Editing a minibinder against a Cenarchaeum HIT domain-containing protein

The target is a HIT domain-containing protein from an unclassified Cenarchaeum.

Target sequence: MSCIFCRIVSGEVPSKKISENDNALAFMDAFPLTRGHLIIIPKKHRKRLQDMVTAEVSDVFELAAKLISRTDALSGSTLLAIHNGPYAGQEIPHVHVHLVPRYGNDGAGPIHGMFKKTTSSEKDTARIFERLRD

Starting binder: SEEEEAVALFNRLLDDPEPSSQDVMSMLRIFEGYPDAIEDLARVAEKMRRMKEAHREEPQLQRMLDRFFEKVNQ

Backbone model:
Amino acid sequence: MSCIFCRIVSGEVPSKKISENDNALAFMDAFPLTRGHLIIIPKKHRKRLQDMVTAEVSDVFELAAKLISRTDALSGSTLLAIHNGPYAGQEIPHVHVHLVPRYGNDGAGPIHGMFKKTTSSEKDTARIFERLRD
Amino acid sequence: SEEEEAVALFNRLLDDPEPSSQDVMSMLRIFEGYPDAIEDLARVAEKMRRMKEAHREEPQLQRMLDRFFEKVNQ
Repeated sequence: MSCIFCRIVSGEVPSKKISENDNALAFMDAFPLTRGHLIIIPKKHRKRLQDMVTAEVSDVFELAAKLISRTDALSGSTLLAIHNGPYAGQEIPHVHVHLVPRYGNDGAGPIHGMFKKTTSSEKDTARIFERLRD
Repeated sequence: SEEEEAVALFNRLLDDPEPSSQDVMSMLRIFEGYPDAIEDLARVAEKMRRMKEAHREEPQLQRMLDRFFEKVNQ
């Protein structure tokens, strides 16, 4: 398999590993957006969040919660983000959670600053609601 | 050892005429971790030049390749 994250899990490709549990591994991002930027991945090759089994989801977010205590100690706040799928910006098709420490002077904005606002009618909104609800 | 496995992988990927972008990222990470174990830097640099042109629309790989050439040119 040619997945770089799988190779990091196996040790074939070196990384600065931070923490690990049964199903998840955390390591430092090679090109951090801010000081202390971490990546958390499932150990198994899962392309999308919805492909993970419950134990993997639990272990990934257990590491995330543990490590957010540490990144919050650095910066005061942490942005947690997953690019799920290519149109969301996923460049490596293996689930990875970004933990990005946020500093008051880092110049970045919240998710609401990333997009043009969409407009939709009440009818379209209701149609979408019915499509997404249980 | 992990170094021996990494260098063996690096050399296999160096011989691959059409490595994937993740293969190239793997090679670059291995080079950064074990630079003294990698031989034939001229051949490696030529391959990385080709990969930079072949993968122009992959921002993360481009950043890694830029970092490689910065180190090699020092």

All structures and binding changes here are computed predictions, and none has been measured.

1. With Q60->E, the binder is predicted to end up binding worse. Its Q60, in helix 4, only grazes target E91 and I92. Glutamate puts a negative charge beside E91, and that repulsion probably explains the loss. The starting design remains the incumbent.

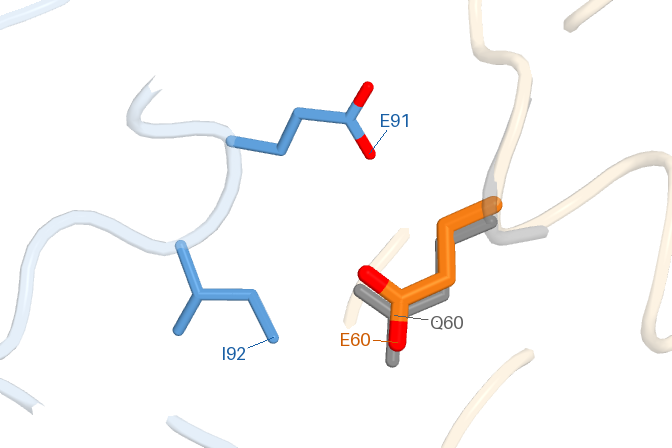
Q60->E beside target E91 and I92, with the old side chain gray, the new one orange and target residues blue, as in all close-ups. Here and below, any dashes link polar atoms that lie close in one sampled model; only those that persist from model to model count as bonds in the text.

2. Against the incumbent, E2->L, Y34->F and R67->Q are predicted to make a poorer binder. Binder position 2 still just brushes target G11, and F34 keeps the tyrosine's contact with target P14. Q67 stays against target F31 but loses arginine's hydrogen bond to the A30 backbone, a plausible cost that this variant does not isolate. The edits are dropped.

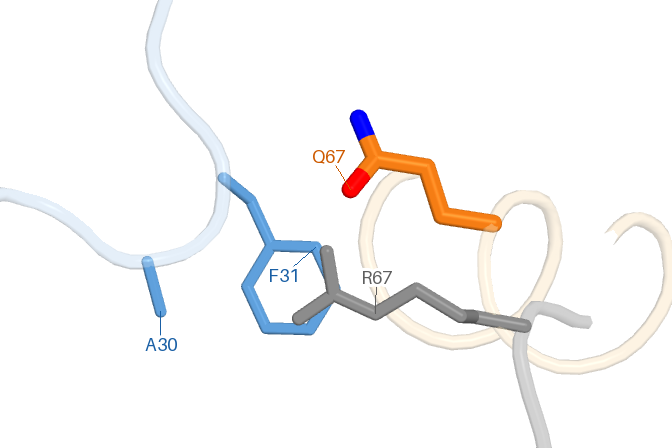
R67->Q near target A30 and F31.

3. As far as predicted binding goes, E2->D, L9->I and Q22->M are severely detrimental. The model cannot place this variant reliably. In the incumbent, E2 hardly reaches the target, L9 rests against target R7 and E12, and Q22 hydrogen-bonds to the target's I4 backbone. Methionine's side chain cannot replace that bond, though any of the edits could be responsible. None is kept.

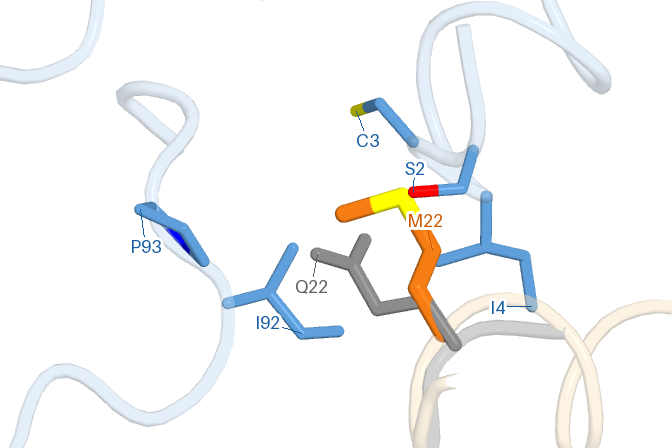
Q22->M, laid onto the incumbent's pose, near target S2, C3, I4, I92 and P93.

4. The thing to know about R67->V is that it weakens the predicted interaction here. Valine preserves helix 4's contact with target F31 but cannot reach the A30 backbone with a hydrogen bond as arginine does. Losing that bond is the likely cost, and the incumbent stays.

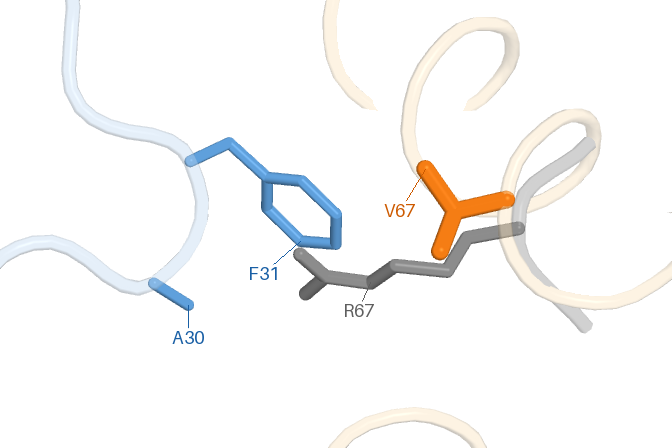
R67->V beside target A30 and F31.

5. Applied to this binder, M51->E is predicted to be very detrimental to binding. No dependable pose emerges. Binder M51, in helix 3, has no consistent target contact, so the interface does not explain this. A charge in place of a hydrophobic side chain may disturb the binder's own fold. The edit is discarded.

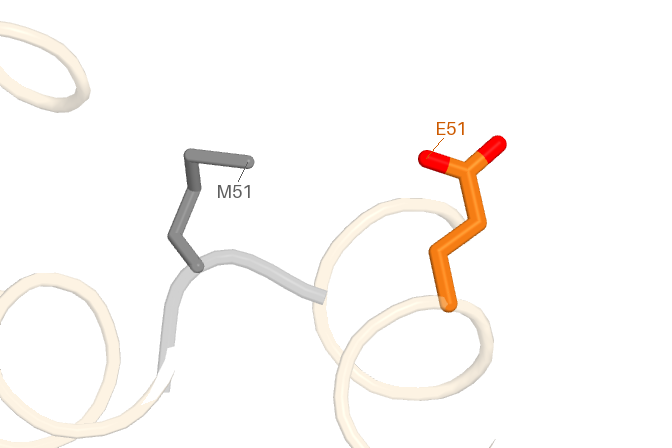
M51->E, laid onto the incumbent's pose, with no target residue near enough to draw.

6. As for S20->T, Q60->H and R63->F, the binder ends up with worse predicted binding. Its position 20 still skims target S2, and F63 lies against target F31 as arginine did. H60 gains packing and a backbone hydrogen bond with target E91, but binder R67 loses its bond to target A30, which may offset those gains. The incumbent stands.

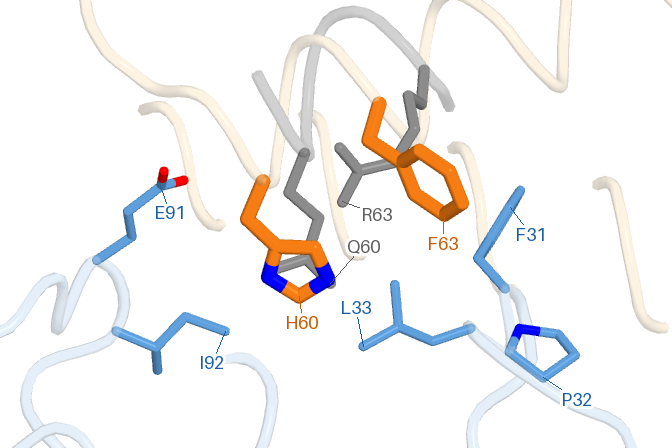
R63->F and Q60->H among target F31, P32, L33, E91 and I92.

7. Compared with the incumbent, M25->F, R29->W and M64->Q give a better binder in the model. In helix 2, M25 only grazed target I4 and I92, whereas F25 presses against both and against E91. R29 touched target V13, while W29 spreads across I4, I8, F27, D29, A30 and F31. Q64 keeps methionine's contact with target F31.

Binder Q22 also gains contacts with target C3 and I92 and a hydrogen bond to the E91 backbone, while binder R67 loses its bond to target A30. Aromatic rings covering a largely hydrophobic surface plausibly drive the gain, though no edit is tested alone. This variant becomes the incumbent.

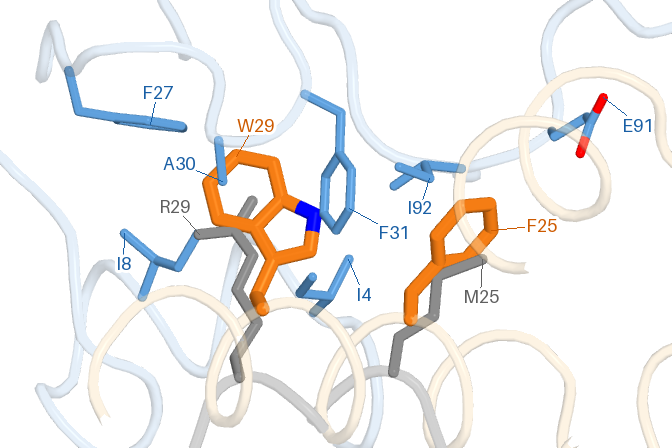
R29->W and M25->F against target I4, I8, F27, A30, F31, E91 and I92.

8. For modelled binding, F25->Y, L28->F, Y34->V and L61->K are strongly detrimental. Y25 adds a hydrogen bond to target E91, and F28 extends leucine's contact from target F31 to A30. However, V34 gives up target P14, and binder positions 22, 60 and 61 all lose backbone-involving hydrogen bonds with E91. Those losses seem to outweigh the additions, and the edits are dropped.

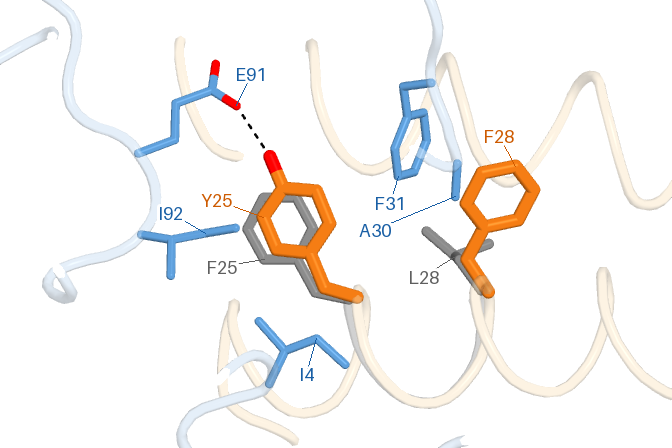
F25->Y and L28->F near target I4, A30, F31, E91 and I92.

9. Tried on the present incumbent, R67->V strengthens the predicted interaction. Valine again keeps the contact with target F31, and binder R63 now touches target L33. Unlike in variant 4, arginine has no hydrogen bond to target A30 left to lose, which probably lets a compact hydrophobic side chain serve better beside the ring. The edit is carried forward.

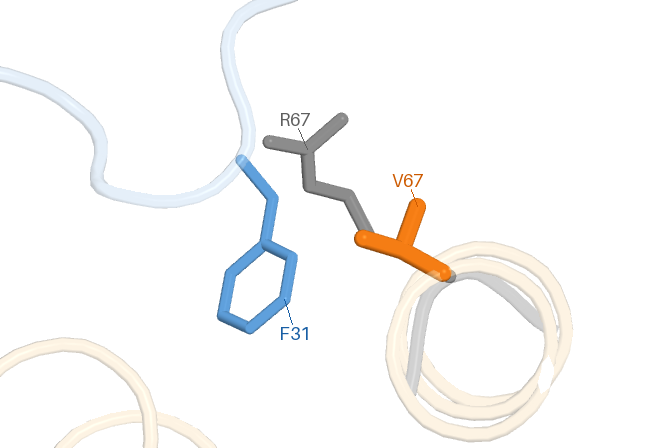
R67->V beside target F31.

10. In this binder, D23->Q, E32->Y, P59->K and V67->T are expected to do great harm to binding. The variant has no trustworthy pose. The edits remove the charge behind D23's salt bridge with target R7, change two side chains touching target F31, and replace a proline at the fringe of target E91. Their effects cannot be separated, and the incumbent stays.

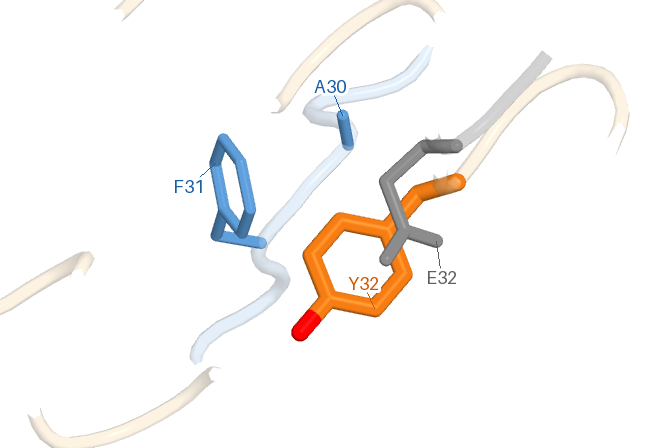
E32->Y near target A30 and F31.

11. With E32->M, A54->V, E58->L and Q60->E, the binder is predicted to bind better. M32 offers target F31 a hydrophobic partner in place of an acid, and position 54 remains without steady target contact. L58, in a binder loop, keeps touching target E91 while removing a like charge.

E60 loses glutamine's packing against E91 but retains the backbone hydrogen bond, without the charge clash of variant 1. Easing repulsion and better matching F31 may explain the gain, and Q60->E could simply be tolerated. All four edits enter the new incumbent.

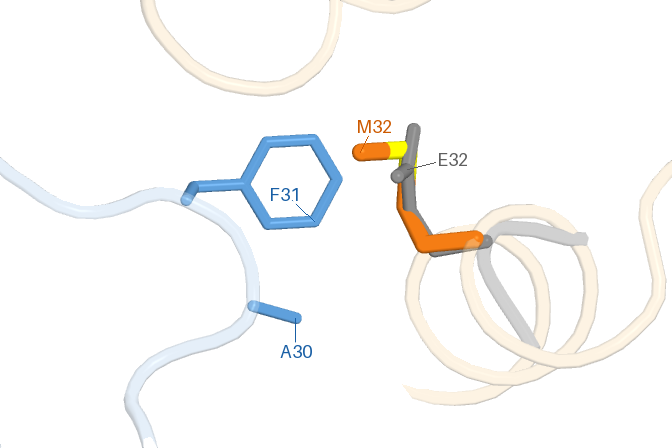
E32->M beside target A30 and F31.

12. Against the incumbent, F25->K, M32->V, P59->K and R63->M are predicted to leave a far poorer binder. Its position on the target becomes uncertain. Lysine would bring a charge to where F25 meets target I4 and I92, and M63 cannot make arginine's side-chain hydrogen bond to the target's F31 backbone. P59->K also appears in variant 10, making it another suspect. Nothing is kept.

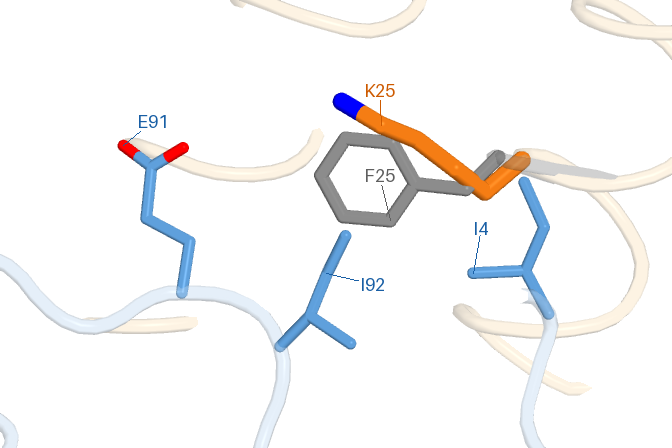
F25->K near target I4, E91 and I92.

13. As far as computed binding goes, F25->L is about neutral. Leucine loses the contact with target E91 but keeps I4 and I92. This suggests that hydrophobic contact with the two isoleucines matters more than an aromatic ring. The incumbent retains F25.

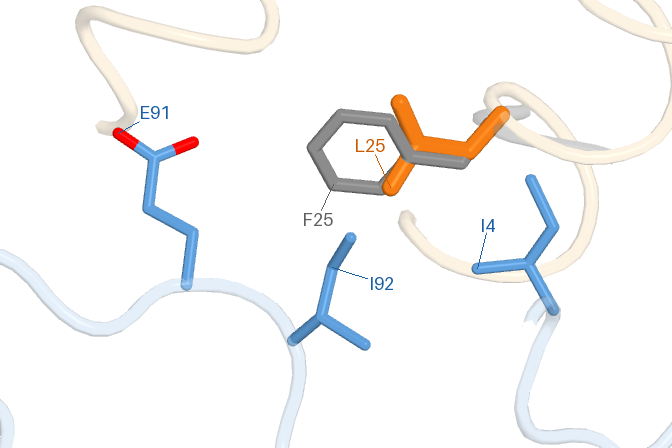
F25->L against target I4, E91 and I92.

14. Together, Q22->F, M32->V and E60->Y weaken the predicted interaction. V32 touches target A30 as well as F31, and Y60 adds a hydrogen bond to target D29 and packing with E91 and I92. F22, however, keeps only target P93, surrendering C3, I92 and the hydrogen bonds to the I4 and E91 backbones. That may be the larger effect, and the edits are dropped.

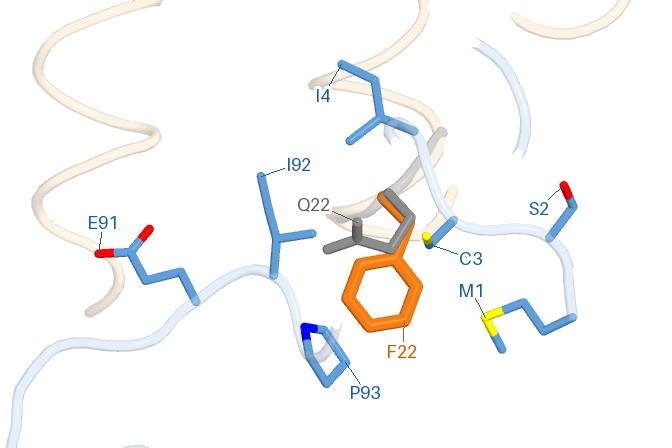
Q22->F among target M1, S2, C3, I4, E91, I92 and P93.

15. Applied to the incumbent, M32->Y, L58->K, R63->I and Q64->L are predicted to be highly detrimental. Y32 trades target F31 for A30, and I63 loses both arginine's packing and its backbone hydrogen bond with F31. K58 and L64 keep their contacts with target E91 and F31 respectively, but binder E60 now sits close to E91's like charge. A looser hold on F31 and renewed repulsion are plausible causes. The incumbent stays.

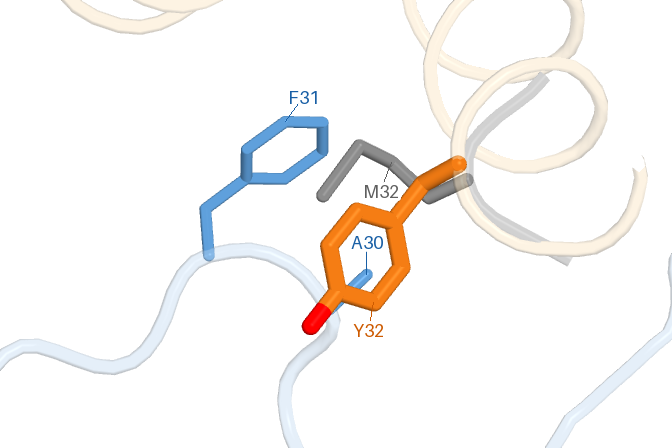
M32->Y near target A30 and F31.

16. As for Q22->W, the binder ends up binding worse in the model. Tryptophan touches target C3 and P93 but loses I92 and the hydrogen bonds to the I4 and E91 backbones. This single edit suggests that bulk cannot substitute for glutamine's amide, which can both donate and accept hydrogen bonds. Q22 is retained.

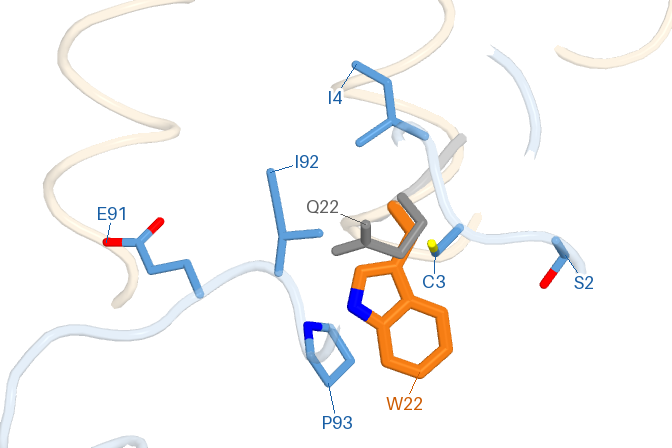
Q22->W among target S2, C3, I4, E91, I92 and P93.

The best design overall is variant 11, which combines M25->F, R29->W, E32->M, A54->V, E58->L, Q60->E, M64->Q and R67->V. Its interface is confidently modelled, and it is predicted to bind far better than the starting design.

Final binder: SEEEEAVALFNRLLDDPEPSSQDVFSMLWIFMGYPDAIEDLARVAEKMRRMKEVHRELPELQRQLDVFFEKVNQ

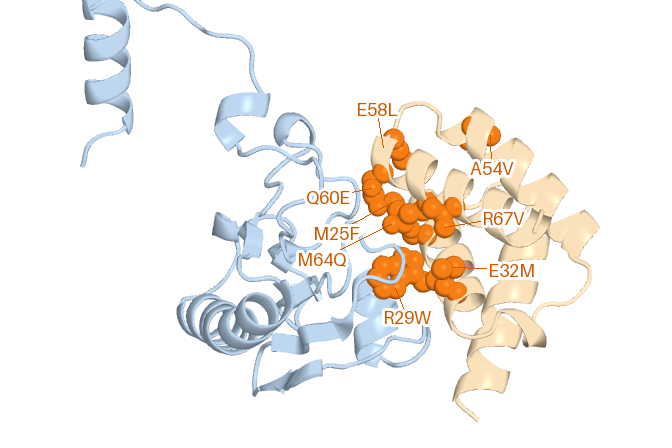
The final complex, with the target pale blue, the binder pale orange and side chains that differ from the start as orange spheres.

For this target, the predictions favor a binder whose helix 2 combines hydrophobic bulk with well-placed polar groups. Binder W29 covers the surface around target I4, I8 and F27, and phenylalanine or leucine at 25 meets I4 and I92. Glutamine at 22 bonds to the target backbone, while binder D23 and S26 pair with target R7, and I30 and Y34 cover target P14.

Target F31 is best surrounded, here by binder L28, M32, R63, Q64 and V67, with R63 also bonding to its backbone. Valine suits 67 only in the setting where arginine has already lost its bond to target A30. Near target E91, the favored design has an uncharged residue at 58 and backbone hydrogen bonds from binder positions 60 and 61.

The predictions argue against aromatics at binder position 22, acids that crowd target E91, and an acid in place of binder M51. Lysine at 25 or 59 and the loss of D23, Y34 or R63 also deserve caution, although those edits appear only in combinations.